# Editing a minibinder against an Actinoallomurus ATP-binding protein

Target, an ATP-binding protein from Actinoallomurus: MDHLPMFQALSFTAAESTVPAIRRWVSIVVGEFGRRDRCSNAELIISELATNAVKAAPGKLIKVMIARDGEESVLSVWDPAPELPEVSPDPLADLDDDDFDHNGGRGLLLVRSAAIAWGCIPTPDQGGKWVWARI

Starting minibinder: SYREALRRAEDESLEIIREVLRDAREYLRWAKRNGEDPREIRVNERYFRFWQEVHRAYKKMVEERRARE

The predicted pose of the binder on its target:
């Protein structure tokens, strides 16, 4: 008996239509993992990750990965821009710090409020970084 | 052909997994040497270990499928 793939990955050119396309694809894949109840959460989180990547690296190639881990999903986005997200992985630190709005445009607010865990991995040899979230 | 397209997709997927593992491993080595926030190290170590498991499982699945061709 074949199992559903535990992992899918696609590359996208960072363009105006990229974020909606990624949202649709992620929603389909999460539904195929048997987690239709998580599709809205996945759509919110991947939209924030993908928007940050498109704003950071317009016209460049970005990579999106979706993996299943039991009842959870792991979303990952790579882009070639070296700037890391301006939001700390500690959700309470940003709520206590007024410079949260100061950084504008590339926050991880939805990820911090809706993900089980998240993180960033710089890739200095290739340029860029991965930003990932578990839901 | 379908079989050739599937093999290319499998190889591309394995390469992406290996890229993530390489990137995460190099970051973790650097972060531990430079005293980065232990919380950031821990979450990314769990992410690295998860992708190690994905790599083993996906590689095994590909090998088994190809053995049946």
């Amino acid at each position: 008996m074949d199992h559903l793939p535990m992992f899918q990955a696609l590359s996208f050119t960072a363009a105006e239509s990229t974020v909606p396309a990624i949202r649709r694809w992620v929603s389909i894949v999460v539904g195929e993992f048997g987690r239709r109840d998580r599709c809205s959460n996945a759509e919110l989180i991947i939209s924030e990750l993908a928007t940050n990547a498109v704003k950071a690296a317009p016209g460049k190639l970005i990579k999106v990965m979706i993996a299943r881990d039991g009842e959870e999903s792991v979303l990952s986005v790579w882009d070639p821009a070296p700037e890391l997200p301006e939001v700390s992985p500690d959700p309470l630190a940003d709520l206590d710090d007024d410079d949260f709005d100061h950084n504008g445009g590339r926050g991880l607010l939805l990820v911090r409020s809706a993900a089980i865990a998240w993180g960033c991995i710089p890739t200095p040899d290739q340029g860029g970084k991965w930003v990932w979230a578990r839901i | 052909s379908y079989r050739e397209a599937l093999r290319r997709a499998e190889d591309e997927s394995l390469e992406i997994i290996r890229e993530v593992l390489r990137d995460a491993r190099e970051y973790l080595r650097w972060a531990k040497r430079n005293g980065e926030d232990p919380r950031e190290i821990r979450v990314n170590e769990r992410y690295f270990r998860f992708w190690q498991e994905v790599h083993r499982a996906y590689k095994k699945m590909v090998e088994e499928r190809r053995a049946r061709e």

Every structure and binding outcome here is a computed prediction, and none has been measured.

## 1. D23->E

The starting design is the first reference, the design each mutant is compared with. In its helix 1, D23 lies against target T123 and W130 and hydrogen-bonds to Q126 and W130. It seems that D23->E, placed in the reference, is highly unfavorable to predicted binding. The mutant cannot be reliably positioned on the target. Since the charge is unchanged, the extra methylene probably spoils the hydrogen-bond geometry.

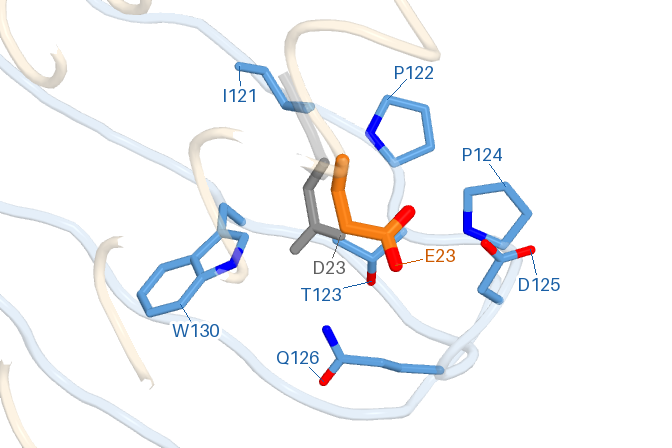
Binder edit D23->E, with the old side chain gray, the new one orange, and target residues including T123, Q126 and W130 blue. Dashes in these pictures mark polar contacts in a single prediction; the text goes by what most predictions agree on, which may be fewer bonds.

## 2. Y47->R

Binder Y47, in helix 2, contacts target V74, I121 and W132 and hydrogen-bonds to S76. Modelled with the target, the Y47->R mutant is seemingly a much weaker binder. No dependable complex emerges. A flexible, charged side chain is probably a poor substitute for a ring on this largely nonpolar patch.

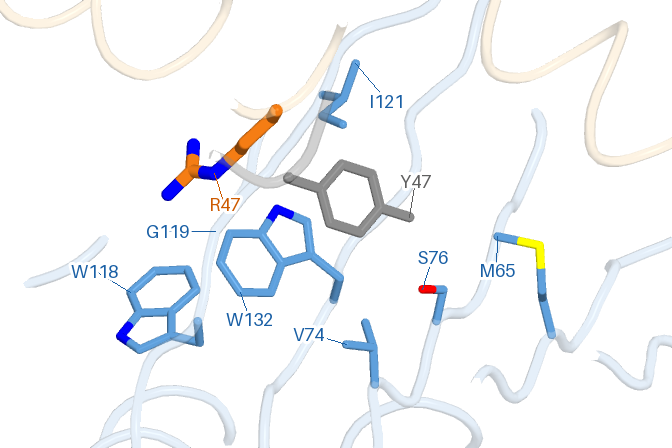
Binder edit Y47->R with target V74, S76, I121 and W132.

## 3. I17->L

Binder I17, in helix 1, rests on target F7. The edit I17->L seems to hurt predicted binding. Leucine still reaches F7, and binder W51 gains target V74, but binder S13 loses F7 and binder R39 loses its salt bridge to target D90. The different branching may shift how the helices sit.

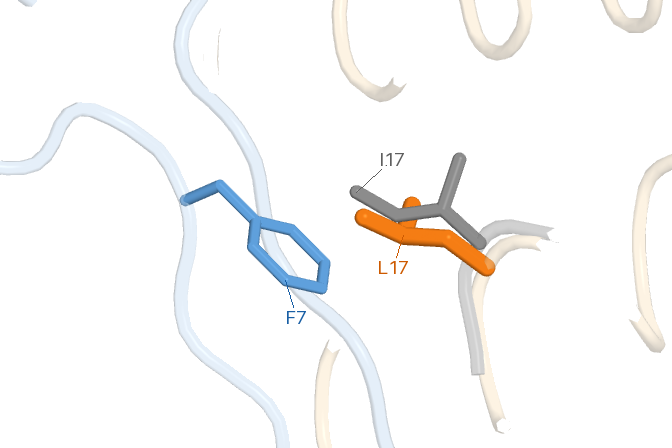
Binder edit I17->L beside target F7.

## 4. A24->R

Binder A24, in helix 1, only grazes target I121. The A24->R mutant is computed to be a large regression from the reference. Its placement on the target is uncertain, possibly because the space beside I121 cannot accommodate a long, charged side chain.

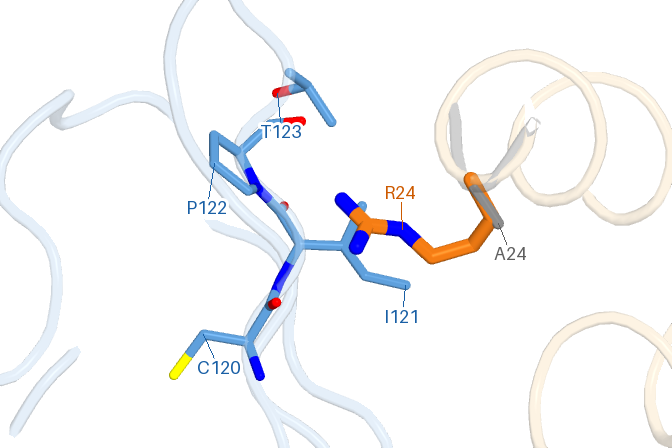
The A24->R mutant overlaid on the reference pose, with target C120, I121, P122 and T123.

## 5. Y58->L

Binder Y58, in helix 2, also leans on target F7. When Y58->L is introduced, predicted binding is greatly weakened. Leucine keeps the F7 contact, yet at the helix's other end binder R39 and E40 let go of target D90 and P89. Contact between two aromatic rings may seat the helix in a way that leucine cannot.

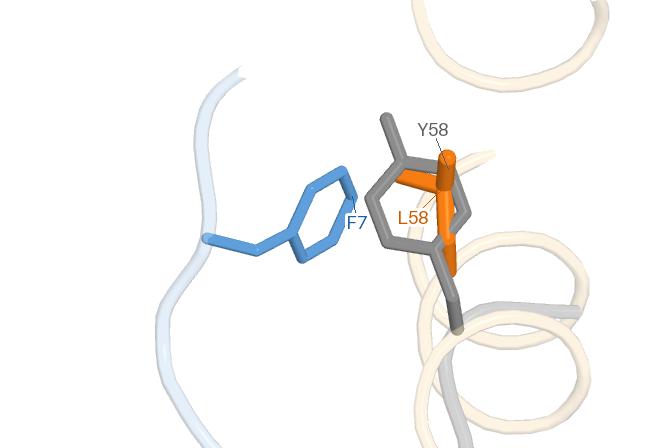
Binder edit Y58->L beside target F7.

## 6. Y47->H

Binder Y47 spans target V74, I121 and W132, with its hydroxyl bonded to S76. It seems that Y47->H is unfavorable to modelled binding. Histidine retains only W132, suggesting that its ring is too small for the patch. Binder R22 gains a salt bridge to target D125, but binder E19, V20 and D23 lose interactions with target K63, M65 and W130, respectively.

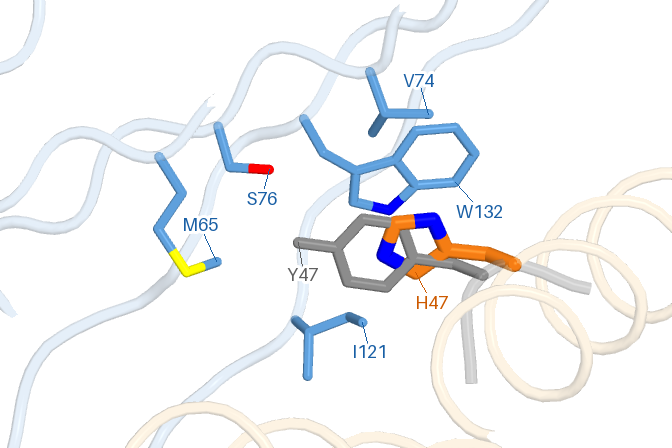
Binder edit Y47->H with target V74, S76, I121 and W132.

## 7. D23->R

Binder D23 hydrogen-bonds to target Q126 and W130 beside T123. In the modelled complex, the D23->R mutant is seemingly a far weaker binder. It finds no convincing position. Arginine reverses the charge, but like glutamate it also adds length, so this site probably needs a short hydrogen-bond acceptor.

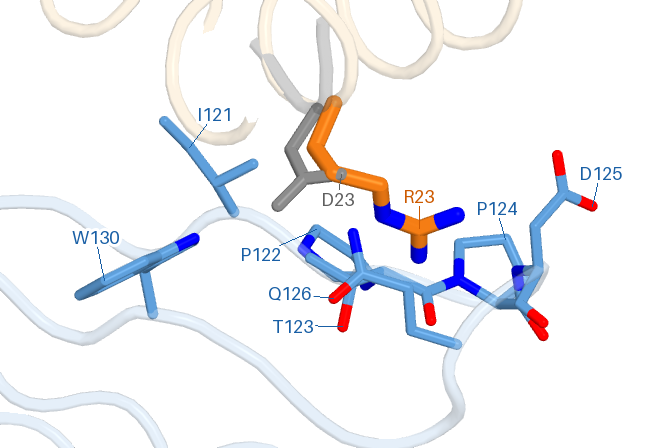
The D23->R mutant overlaid on the reference pose, with target T123, D125, Q126 and W130.

## 8. Y47->F

This edit removes only the hydroxyl through which binder Y47 bonds to target S76. Y47->F seems to hurt predicted binding severely. The ring still meets target V74, I121 and W132, but the S76 bond is gone, and binder R39 and E40 lose target D90 and P89. The hydroxyl likely helps orient helix 2. The contacts do not explain why histidine, which also lacks that bond, costs less.

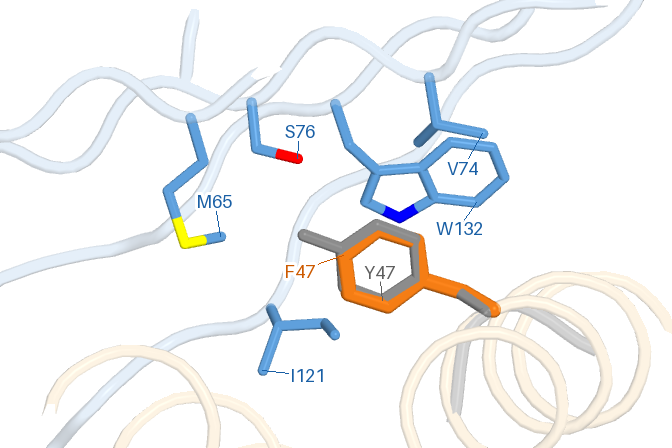
Binder edit Y47->F with target V74, S76, I121 and W132.

## 9. S13->Y

Binder S13, in helix 1, touches target F7. The S13->Y mutant is a predicted step back from the reference. Tyrosine keeps F7, adds target Q8 and hydrogen-bonds to the backbone of target A9. These gains leave the decline unexplained: more contacts need not mean a better design.

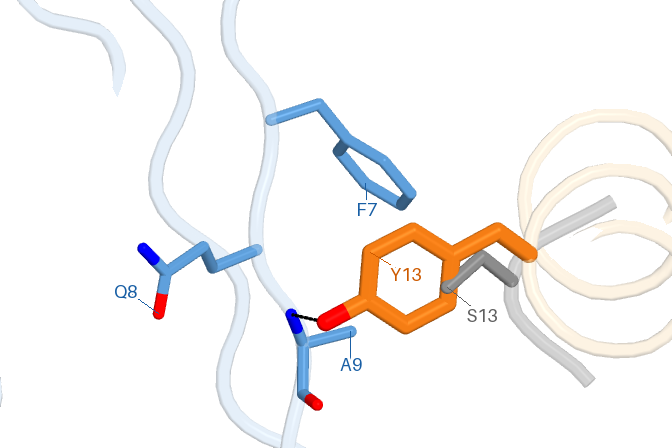
Binder edit S13->Y with target F7, Q8 and A9.

## 10. E26->R

Binder E26, in helix 1, sits close to another negative charge, target loop residue D125. When E26->R is introduced, predicted binding is improved. Arginine forms a salt bridge with D125, while binder R39 loses its packing against target D90. Turning repulsion into attraction is the likely benefit. This mutant becomes the reference.

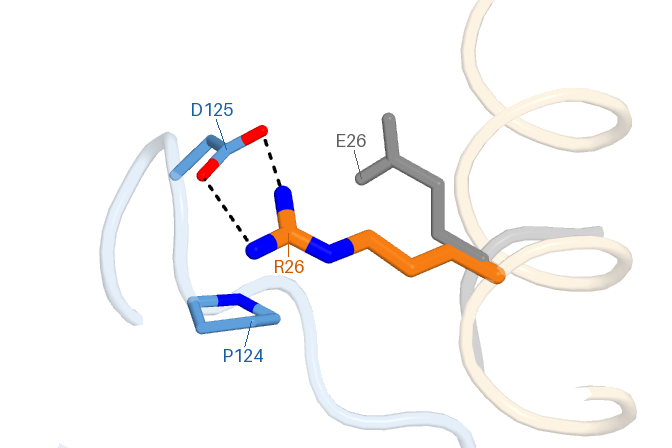
Binder edit E26->R with target P124 and D125.

## 11. W51->Y

Binder W51, in helix 2, covers target strand residues F7, M65 and A67. It seems that W51->Y, placed in the new reference, is favorable to computed binding. Tyrosine keeps F7 and M65 but gives up A67, and binder I16 now reaches target W130. The smaller ring may let neighboring side chains settle better. The edit is carried forward with E26->R.

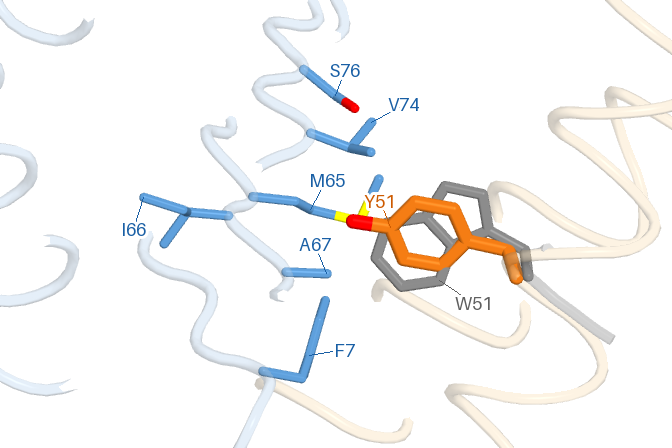
Binder edit W51->Y with target F7, M65, A67 and V74.

## 12. F50->K

Binder F50, in helix 2, lies across target A67, R68, D69 and V74. Modelled with the target, the F50->K mutant appears to be a much weaker binder. Lysine keeps only D69, forming a salt bridge. Binder S13, I16 and D23 gain interactions with target A9, L10 and W130, respectively, but these and the charge pair apparently cannot replace the ring's broad packing.

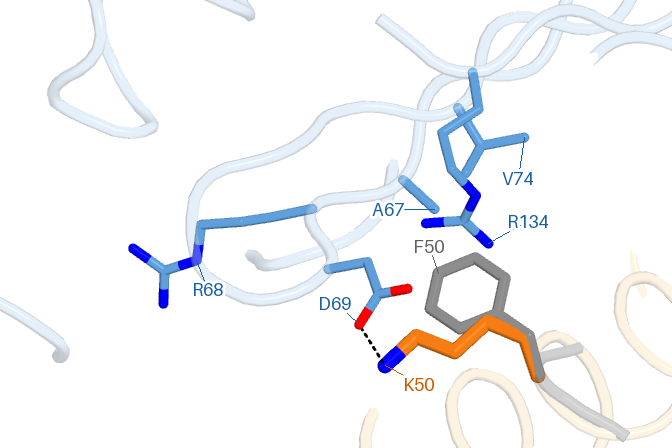
Binder edit F50->K with target A67, R68, D69 and V74.

## 13. V20->G

Binder V20, in helix 1, presses against target M65 and W130. The edit V20->G seems to help predicted binding. Glycine scarcely reaches W130, and binder I16 trades W130 for target L10. Binder E12 also meets L10, and binder S13 hydrogen-bonds to the backbone of target A9. Glycine usually destabilizes helices, but here the freed space may let helix 1 approach the target strand. The edit joins the reference.

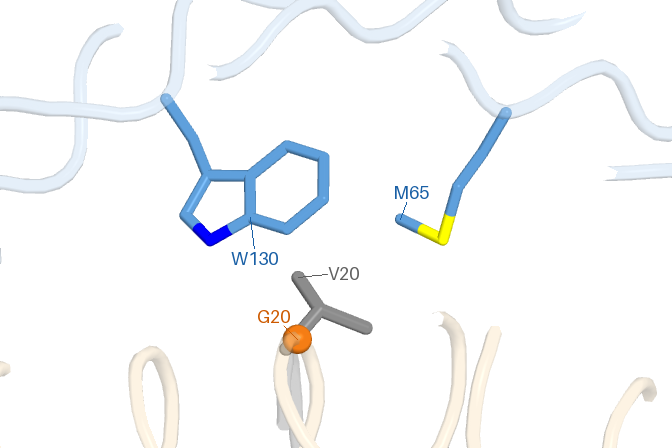
Binder edit V20->G with target M65 and W130.

## 14. V43->I

Binder V43, in helix 2, rests against target W132. The V43->I mutant shows essentially no predicted change from the reference. Isoleucine keeps that contact, while binder R39 loses its salt bridge to target D90. The extra carbon seems tolerated without adding anything useful, and valine stays.

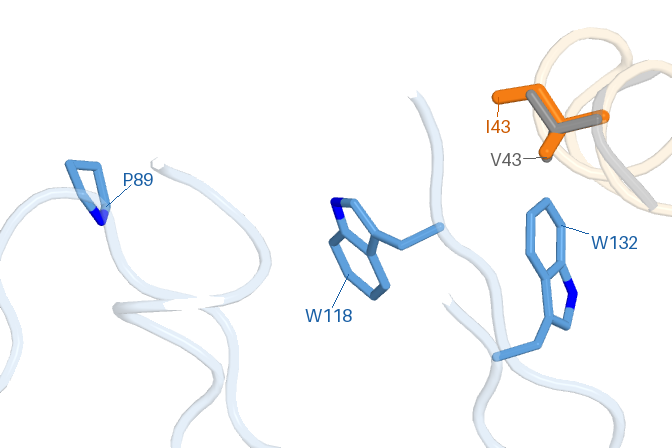
Binder edit V43->I with target P89, W118 and W132.

## 15. E40->D

Binder E40, early in helix 2, touches target loop residue P89. When E40->D is introduced, expected binding is left about the same. The shorter aspartate makes no lasting contact with the target, which suggests that touching P89 contributes little. The reference keeps glutamate.

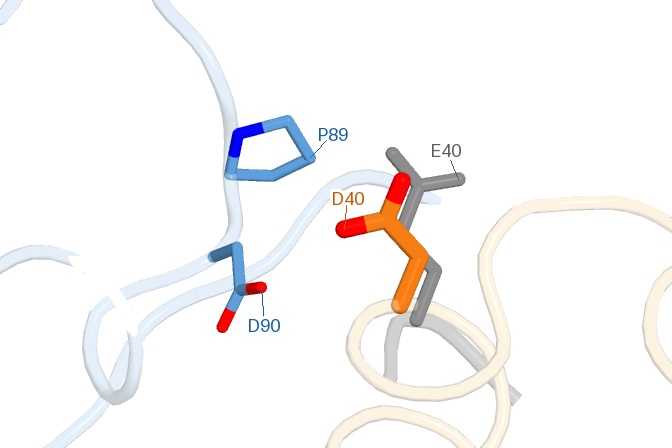
Binder edit E40->D with target P89 and D90.

## 16. S13->I

In the current reference, binder S13 touches target F7 and hydrogen-bonds to the A9 backbone. It seems that S13->I is strongly unfavorable to predicted binding. Isoleucine contacts both residues but loses the hydrogen bond. Binder E12 also loses its contact with target L10 and its hydrogen bonds to target S11. Added bulk may hold the helix away from the strand, which could apply to tyrosine too, though tyrosine can still offer a hydroxyl.

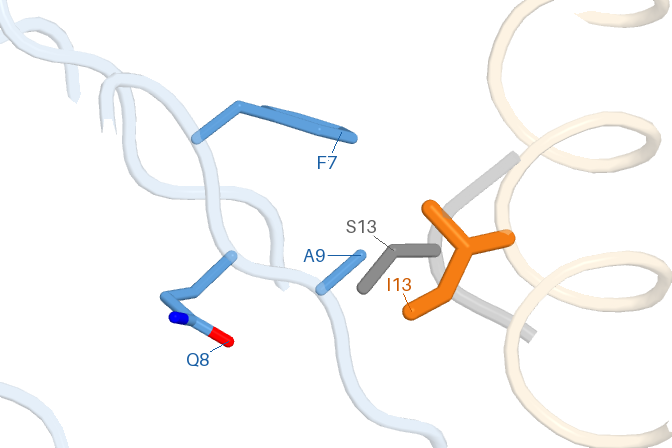
Binder edit S13->I with target F7, Q8 and A9.

## The final design

The best design carries E26->R/W51->Y/V20->G. It is predicted to bind far better than the starting design, and its interface is modelled with confidence.

Final sequence: SYREALRRAEDESLEIIREGLRDARRYLRWAKRNGEDPREIRVNERYFRFYQEVHRAYKKMVEERRARE

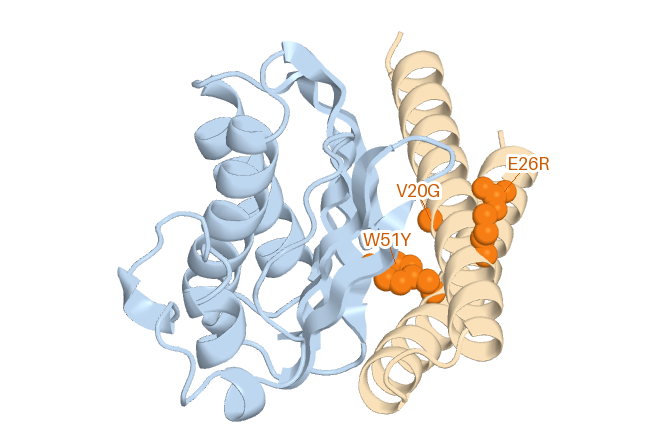
The final complex, with the target pale blue, the binder pale orange and the edits E26->R/W51->Y/V20->G as orange spheres.

## What this target wants from a binder

On binder helix 2, the predictions favor aromatic rings laid over the target's strands. Binder Y47 needs both its ring, for target V74, I121 and W132, and its hydroxyl, for target S76. Binder F50 covers target A67 and V74, and binder Y58 meets target F7. At position 51, tyrosine is preferred to tryptophan. Positions 40 and 43 tolerate the conservative edits tried.

On helix 1, they favor a close fit: isoleucine at 17 against target F7, serine at 13 for the target A9 backbone, glycine over valine at 20, and a short aspartate at 23 for target Q126 and W130. A positive side chain at 26 complements target D125. Binder E12, I16, E19, Y27, R39 and N44 also contact the target, but no mutant tests them.

The predictions argue against enlarging positions 13, 23 or 24, leaving a negative charge at 26, removing the hydroxyl at 47, or exchanging the rings at 47, 50 and 58 for non-aromatic side chains, even where a salt bridge is gained.